# A nanobody against a KilA-N domain protein

The target is a KilA-N DNA-binding domain-containing protein from Pseudomonadaceae.

Target sequence: MSTVDPITFAGTETLSLRQLDELNGLPKGTNFRWFKVCEADLVERVDYFLLPADEHQELIDRLKADGRIYPSTRHLLLLTRRGYQQLRQRSLS

Starting nanobody, numbered sequentially along the chain: QVQLVESGGGLVQVGGSLRLSCVVSGSISSNYLIGWYRQAPGKRREMVADINSRGSTNYAGSVKGRFTISRDNAKKTSYLQMNNVKPEDTGVYYCRLYTLDDYWGQGTQVTVSS

Computed backbone of the complex, before any changes:
Amino acid sequence: MSTVDPITFAGTETLSLRQLDELNGLPKGTNFRWFKVCEADLVERVDYFLLPADEHQELIDRLKADGRIYPSTRHLLLLTRRGYQQLRQRSLS
Amino acid sequence: QVQLVESGGGLVQVGGSLRLSCVVSGSISSNYLIGWYRQAPGKRREMVADINSRGSTNYAGSVKGRFTISRDNAKKTSYLQMNNVKPEDTGVYYCRLYTLDDYWGQGTQVTVSS
């Protein structure tokens, strides 16, 4: 993968919303809006991980410093490959 | 308006059992992860157990084998069955609904008497 550095969480390779926006040449916030539209159809721990700031602040700070997530990130949302495919599928319909 | 209300706390003897309930009310679906946390005086709030909409569970090591989390999606309710309780289980127990808006209940006190 020449343009993306996946985030490993719980033994799973994931991508942040920023990485997904940038990988697809999309404006900031595009994948966040898609996630909000389909959130009710996605499954935590299968399609995504929601990592609250109060439990994951050190990781969040590190990822902000590395530019892998947006500086405005409050709770970290990480998409699995399955979750990313679900977002892409919904965005084309 | 989404609200989480815990119940079932109280005094329980060491080695005893107690069942906590968390009812989620408001206009929200049942697809989200529900978690239970606890806070002893002077300590940070810590995760106890969580359960996703498909029934997949995680437990803190200190409660594994003694506590069981479950949920009834039709009633929008999560249960925490606490068995073989220890003095270290004393604290305020909170439920949490894992959404981007991050909802918490007000808490229910559990006191384990020795």
């Amino acid at each position: 993968m020449s343009t993306v550095d996946p985030i490993t969480f719980a033994g799973t390779e994931t991508l942040s919303l920023r990485q997904l926006d940038e990988l697809n040449g999309l404006p900031k916030g595009t994948n966040f809006r898609w996630f909000k539209v389909c959130e009710a159809d996605l499954v935590e721990r299968v399609d995504y991980f929601l990592l609250p700031a109060d439990e994951h602040q050190e990781l969040i700070d590190r990822l902000k410093a590395d530019g892998r997530i947006y500086p405005s990130t409050r709770h970290l949302l990480l998409l699995t490959r399955r979750g990313y495919q679900q977002l892409r599928q919904r965005s084309l319909s | 308006q989404v609200q989480l209300v815990e119940s079932g706390g109280g005094l329980v003897q060491v080695g005893g059992s107690l069942r906590l309930s968390c009812v989620v009310s408001g206009s929200i679906s049942s697809n989200y992860l529900i978690g239970w946390y606890r806070q002893a005086p002077g300590k940070r709030r810590e995760m106890v157990a969580d359960i996703n909409s498909r029934g997949s569970t995680n437990y803190a090591g200190s409660v594994k084998g003694r506590f069981t989390i479950s949920r009834d999606n039709a009633k929008k309710t999560s249960y925490l069955q606490m068995n073989n309780v220890k003095p270290e289980d004393t604290g305020v127990y909170y439920c949490r609904l894992y959404t981007l808006d991050d909802y918490w209940g007000q808490g229910t006190q559990v006191t384990v008497s020795s």

All structures here are predicted, and each effect comes from comparing computed interfaces, not from measurement.

## The CDR2 and CDR3 loops

What does S53R do in the binder's CDR2, where Ser53 only grazes the target's Val43? The modelled interface deteriorates sharply, and the starting design remains the template. The variant has no reliable binding pose. A long, charged arginine may be hard to fit here, though the serine's faint contact offers little explanation.

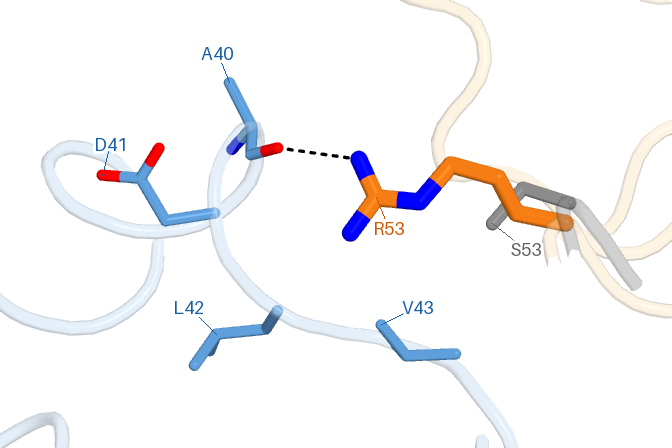
S53R in close-up near Ala40, Asp41, Leu42 and Val43, with the old side chain gray, the new one orange and target residues blue. In every panel, a dashed line is a polar contact in that particular model; the text goes by what most predictions agree on, which may be fewer bonds.

How does D50Y fare, given that the binder's Asp50, also in CDR2, forms a salt bridge with the target's Arg45? Predicted binding is far weaker, with no convincing placement of the nanobody, and the mutation is dropped. Tyrosine removes the charge and adds a bulky ring, which may crowd the space that the arginine occupies.

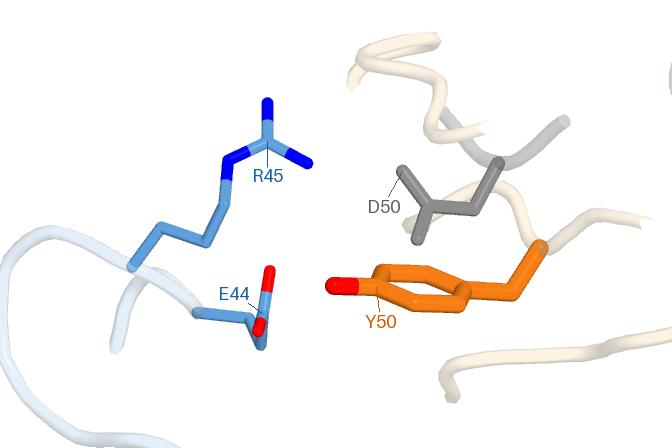
D50Y with the target's Glu44 and Arg45.

What follows from T99V in CDR3, where the binder's Thr99 lightly brushes the target's Glu39 and Leu50? The variant scores far below the template and is discarded. It cannot be positioned with confidence. Valine has much the same shape as threonine but no hydroxyl, so that group might support the loop's conformation; the contacts themselves do not explain the result.

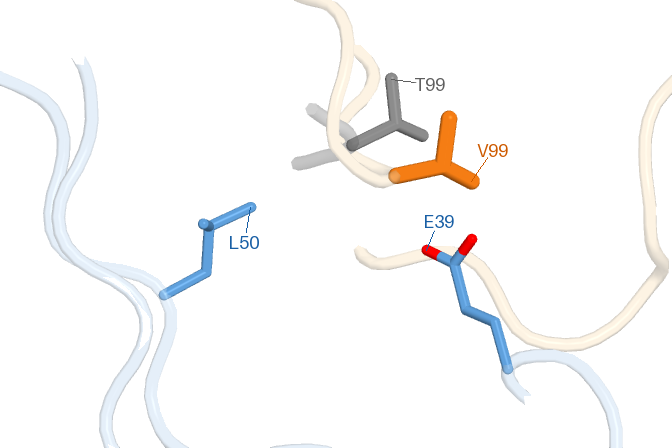
T99V beside the target's Glu39 and Leu50.

And R96L, at a binder CDR3 arginine that rests against the target's Pro52 and forms salt bridges with Asp54 and Glu55? Predicted affinity falls steeply, so Arg96 stays. No dependable pose emerges. Leucine cannot pair with acidic side chains, and the loss of charge complementarity is the likely cause.

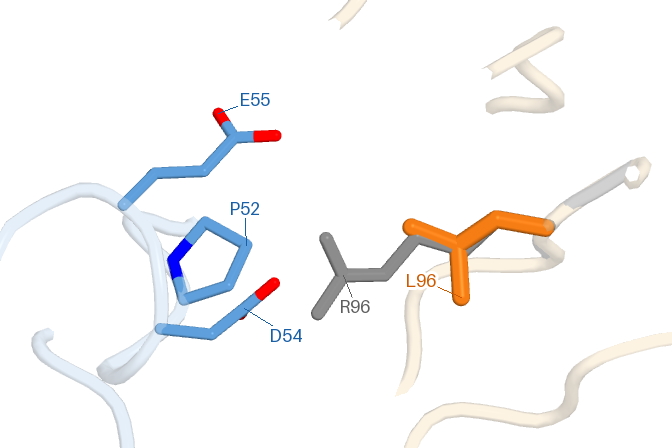
R96L laid onto the earlier design's pose, with the target's Pro52, Asp54 and Glu55.

What happens with L100E, when the binder's Leu100 in CDR3 lies against the target's Phe32, Phe35 and Lys36? The predicted effect is strongly negative, and the template is unchanged. The binding position becomes uncertain. Despite the nearby lysine, this is a largely hydrophobic patch, where burying a carboxylate is probably costly.

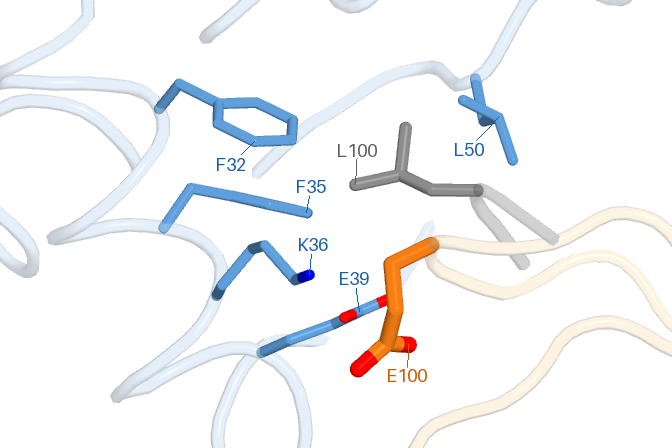
L100E laid onto the earlier design's pose, among the target's Phe32, Phe35, Lys36, Glu39 and Leu50.

## Around the target's Ala40 and Arg45

Where does S29M lead, given that the binder's Ser29 in CDR1 scarcely reaches the target's Ala40? The modelled interface is about as good as before, and the mutation is not adopted. Methionine does settle against Ala40, but so small a side chain probably offers too little surface to matter.

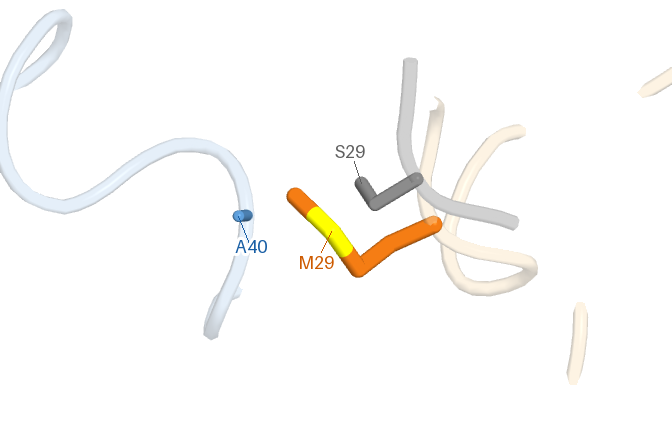
S29M next to the target's Ala40.

What about D50S/N58D in CDR2, where the binder's Asp50 pairs with the target's Arg45 and Asn58 only skims it? Predicted binding is essentially unchanged, and the template stays. Ser50 hydrogen bonds to Arg45, while Asp58 remains marginal. A small polar residue may be enough at position 50, where tyrosine was not tolerated, although the new charge at 58 could be compensating.

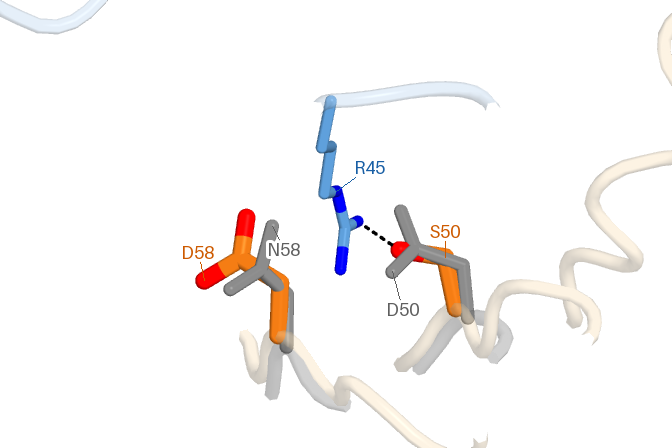
D50S/N58D around the target's Arg45.

How does T57E compare, with the binder's Thr57 in CDR2 also at the fringe of the target's Arg45? It scores about level with the template and is set aside. Glu57 hardly meets the arginine either. An opposite charge nearby seems to add little unless the side chains actually pair.

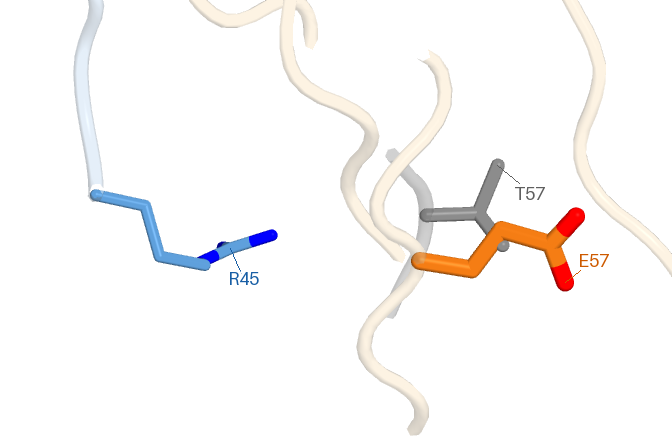
T57E near the target's Arg45.

## CDR3 and its neighbors

What comes of D102Q, where the binder's Asp102 in CDR3 hydrogen bonds to the target's His75 but sits close to the likewise negative Asp54? Predicted affinity rises, and this variant becomes the template. Gln102 lies against the target's Pro52 and His75, and the binder's Leu100 gains contact with the target's Leu77. Relief of charge repulsion, together with the new packing, plausibly outweighs the lost hydrogen bond.

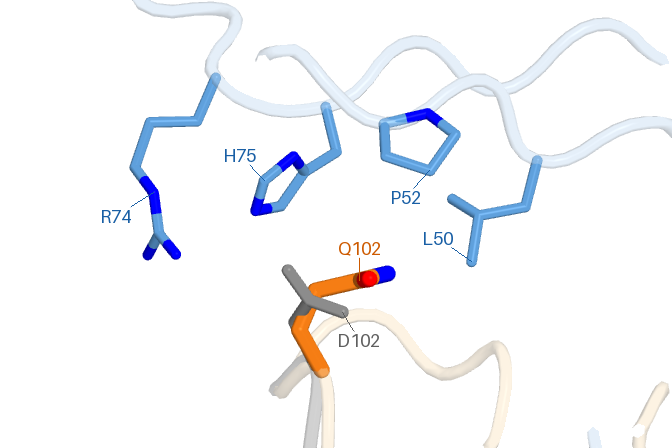
D102Q with the target's Leu50, Pro52, Arg74 and His75.

What does L100R do, now that the binder's Leu100 nestles among the target's Phe32, Phe35 and Leu77? Predicted binding is much weaker, so the round leaves the template as it was. No credible pose is found. With glutamate and arginine faring alike, the patch appears to disfavor charge of either sign.

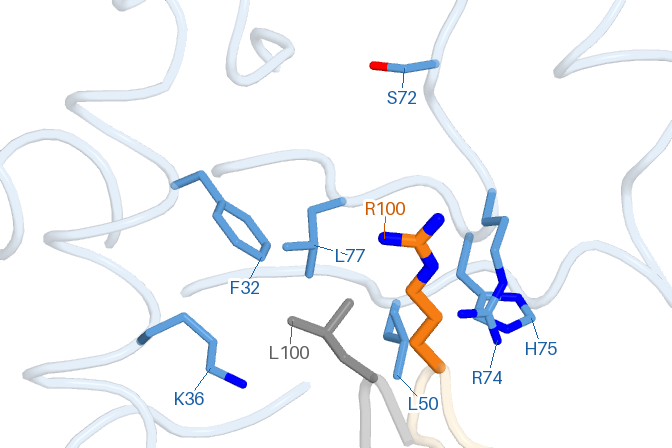
L100R laid onto the earlier design's pose, with the target's Phe32, Lys36, Leu50, Ser72, Arg74, His75 and Leu77.

And L100Y, replacing that same leucine against the target's Phe32, Phe35 and Leu77? The modelled interface improves, and Tyr100 joins the template. It contacts the target's Phe32, Leu50, His75 and Leu77, and its backbone hydrogen bonds to Glu39. The large, neutral ring probably fills the patch more completely.

Nearby contacts shift too. The binder's Ser29 and Tyr32 now lean on the target's Ala40, with Ser29 also hydrogen bonding to its backbone. The binder's Asn31 gives up its packing with Ala40 and its bond to the Glu39 backbone, and Gln102 leaves the target's His75.

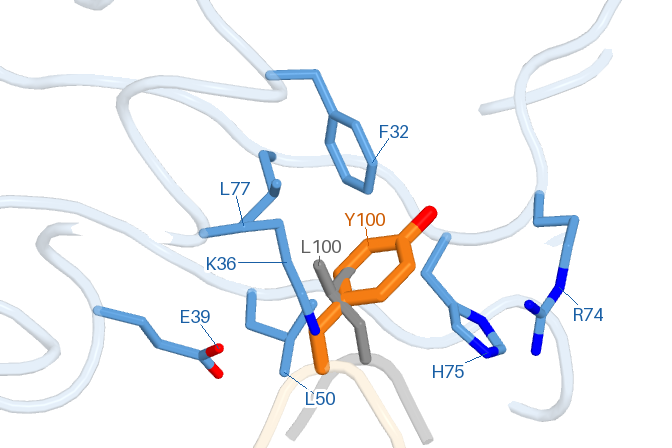
L100Y among the target's Phe32, Lys36, Glu39, Leu50, Arg74, His75 and Leu77.

What is the effect of Y32L in CDR1, where the binder's Tyr32 covers the target's Glu39 and Ala40? The variant scores below the template and is not kept. Leu32 only brushes the target's Glu39 and Tyr48, which suggests that it lacks the reach and flat face needed to cover this end of the helix.

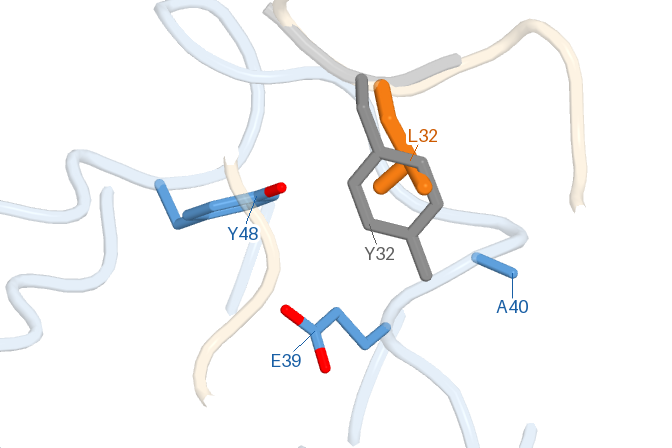
Y32L with the target's Glu39, Ala40 and Tyr48.

How does I51E/Y98G turn out, when the binder's Ile51 in CDR2 grazes the target's Arg45 and Tyr98 in CDR3 rests on Leu50 and Pro52? The predicted effect is positive, and both mutations are carried forward. Glu51 stays peripheral, and Gly98 makes only faint contact with the target's Glu39, Glu44, Tyr48 and Leu50.

Elsewhere, the binder's Asp101 gains a salt bridge with the target's Arg74, and Tyr32 a hydrogen bond to the Ala40 backbone, while the binder's Arg54 loses contact with Val46. Glycine may let CDR3 settle differently, but neither mutation is tried alone, so the credit cannot be assigned.

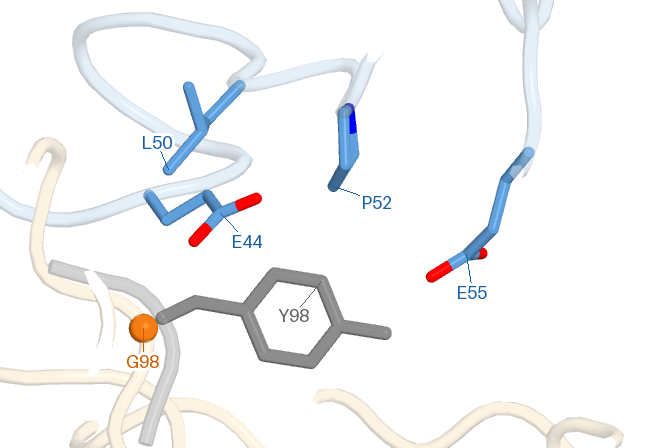
Y98G with the target's Glu44, Leu50, Pro52 and Glu55.

What happens with Y100V/D101E, where the binder's Tyr100 fills the target's Phe32 patch and hydrogen bonds with Glu39 and His75, and Asp101 forms salt bridges with Lys36 and Arg74? Predicted affinity drops a long way, and the template holds. The complex has no trustworthy pose. Valine may be too small for the patch and glutamate too long for the bridges, but this round cannot separate the two.

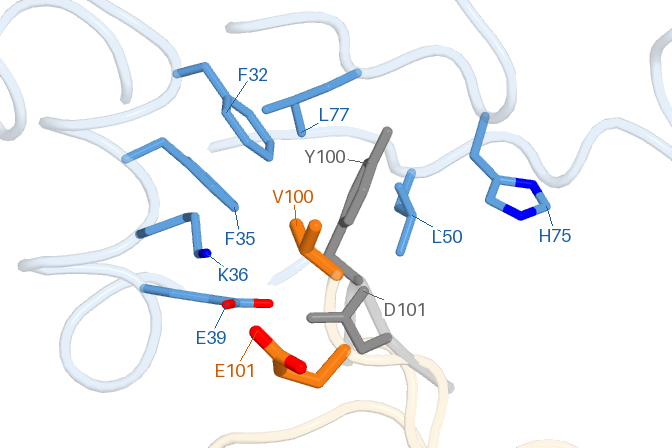
Y100V/D101E with the target's Phe32, Phe35, Lys36, Glu39, Leu50, His75 and Leu77.

## Across the three loops

What does Y32T bring, given that the binder's Tyr32 both covers the target's Glu39 and Ala40 and hydrogen bonds to the Ala40 backbone? The modelled interface deteriorates, so tyrosine stays. Thr32 makes no lasting contact. The binder's Asn31 picks up the target's Val43, but Asp101 loses its bridge to Arg74 and Gln102 its packing with Pro52. The tyrosine may therefore help seat CDR3 as well.

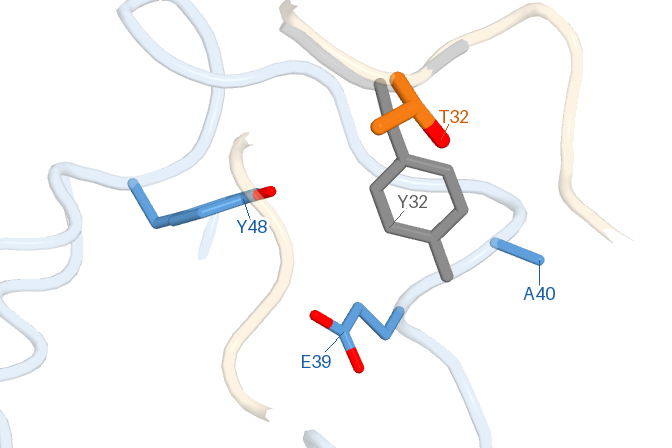
Y32T near the target's Glu39, Ala40 and Tyr48.

How about S53A/S56L in CDR2, where the binder's Ser53 grazes the target's Val43 and Ser56 hydrogen bonds to Arg45 through both backbone and side chain? Predicted binding is weaker, and both serines are retained. Ala53 has no persistent contact, and Leu56 keeps only the backbone bond. Losing the hydroxyl at 56 is a plausible cause, though the change at 53 may contribute.

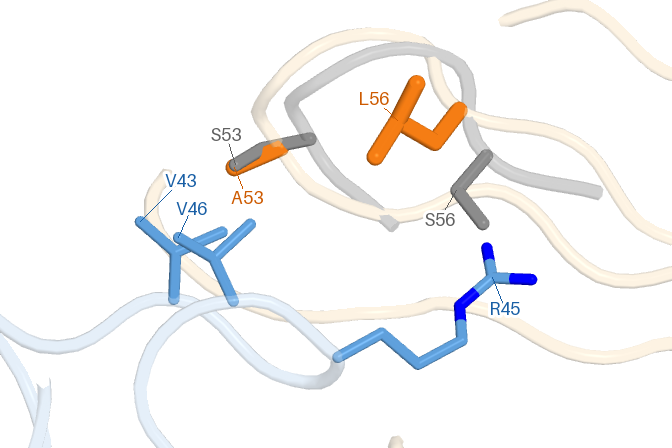
S53A/S56L with the target's Val43, Arg45 and Val46.

What does D101E do alone, at the binder aspartate that bridges the target's Lys36 and Arg74? Predicted affinity falls, and the mutation is left behind. Glu101 merely skims Arg74, and the binder's Tyr32 loses its hold on the target's Glu39 and Ala40. The charge is the same, so the extra methylene probably spoils the geometry. The drop is smaller than with Y100V/D101E, suggesting that valine added to that loss.

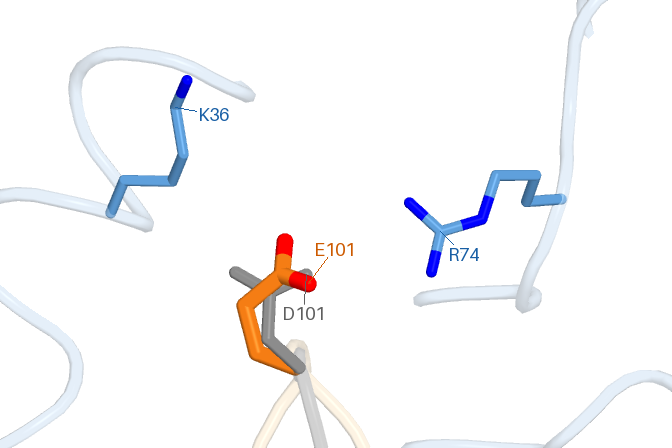
D101E with the target's Lys36 and Arg74.

And Y100S, where the binder's Tyr100 contacts the target's Phe32, Leu50, His75 and Leu77 and hydrogen bonds with Glu39 and the His75 backbone? The variant scores far below the template, which stays in place. Its pose is unresolved. Serine keeps a hydroxyl but has neither the ring nor the reach, so it probably leaves the patch empty.

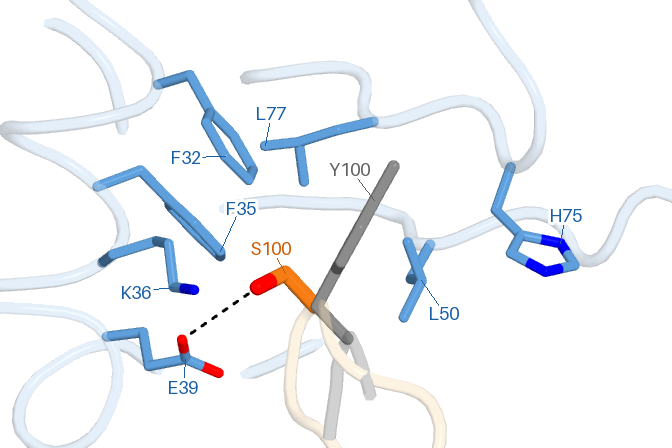
Y100S with the target's Phe32, Phe35, Lys36, Glu39, Leu50, His75 and Leu77.

What comes of Y32R/T99V, with the binder's Tyr32 engaging the target's Glu39 and Ala40, and Thr99 lightly touching Glu39 and Leu50? The predicted effect is heavily negative, and neither mutation is kept. Arg32 lies against Glu39 and hydrogen bonds to its backbone and to the target's Tyr48, while Val99 remains marginal. Hydrogen bonds from the binder's Asn31 to the Ala40 backbone and from its framework Tyr37 to Glu55 disappear. T99V alone was very costly in the starting design, so arginine's share is uncertain.

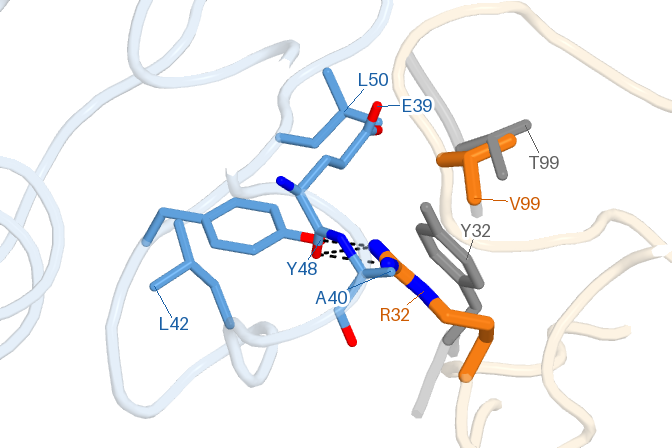
Y32R/T99V with the target's Glu39, Ala40, Leu42, Tyr48 and Leu50.

## What the target wants from a binder

The best design carries I51E/Y98G/L100Y/D102Q. It scores far above the starting nanobody, and its interface is predicted with confidence.

Its sequence: QVQLVESGGGLVQVGGSLRLSCVVSGSISSNYLIGWYRQAPGKRREMVADENSRGSTNYAGSVKGRFTISRDNAKKTSYLQMNNVKPEDTGVYYCRLGTYDQYWGQGTQVTVSS

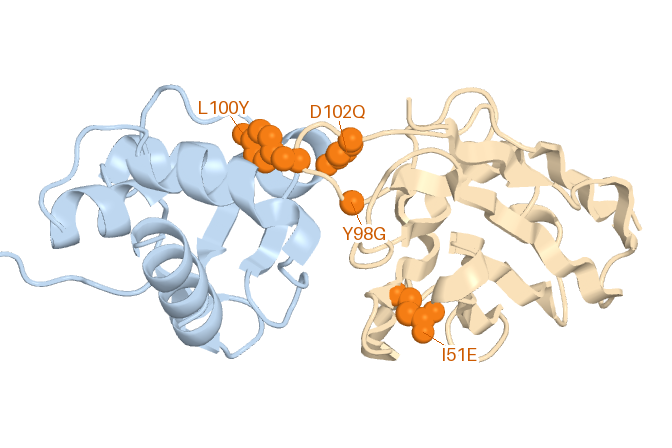
The whole final complex, with the target pale blue, the binder pale orange and side chains that differ from the start as orange spheres.

The predictions favor a large, neutral side chain at binder position 100, against the target's Phe32, Leu50, His75 and Leu77. Tyrosine does best, ahead of leucine. Next to it, they favor a short acid at 101 for the target's Lys36 and Arg74, and neutral glutamine over aspartate at 102, near Asp54. Tyrosine is preferred at binder position 32, over the target's Glu39 and Ala40.

Around the target's Arg45, the modelled interfaces favor small polar residues at binder positions 50 and 56. The binder's Asn31, Leu33, Tyr37, Asn52 and Arg54 also make contacts, but are never varied. Glu51 and Gly98 are supported only as a pair.

The predictions argue against charged or small residues at binder position 100, a longer acid at 101, smaller side chains at 32, and bulk at 50 or 53. They also favor keeping Thr99, for reasons the contacts leave unclear, and Arg96, whose replacement is costly in the starting design even though its salt bridges do not feature in the final interface.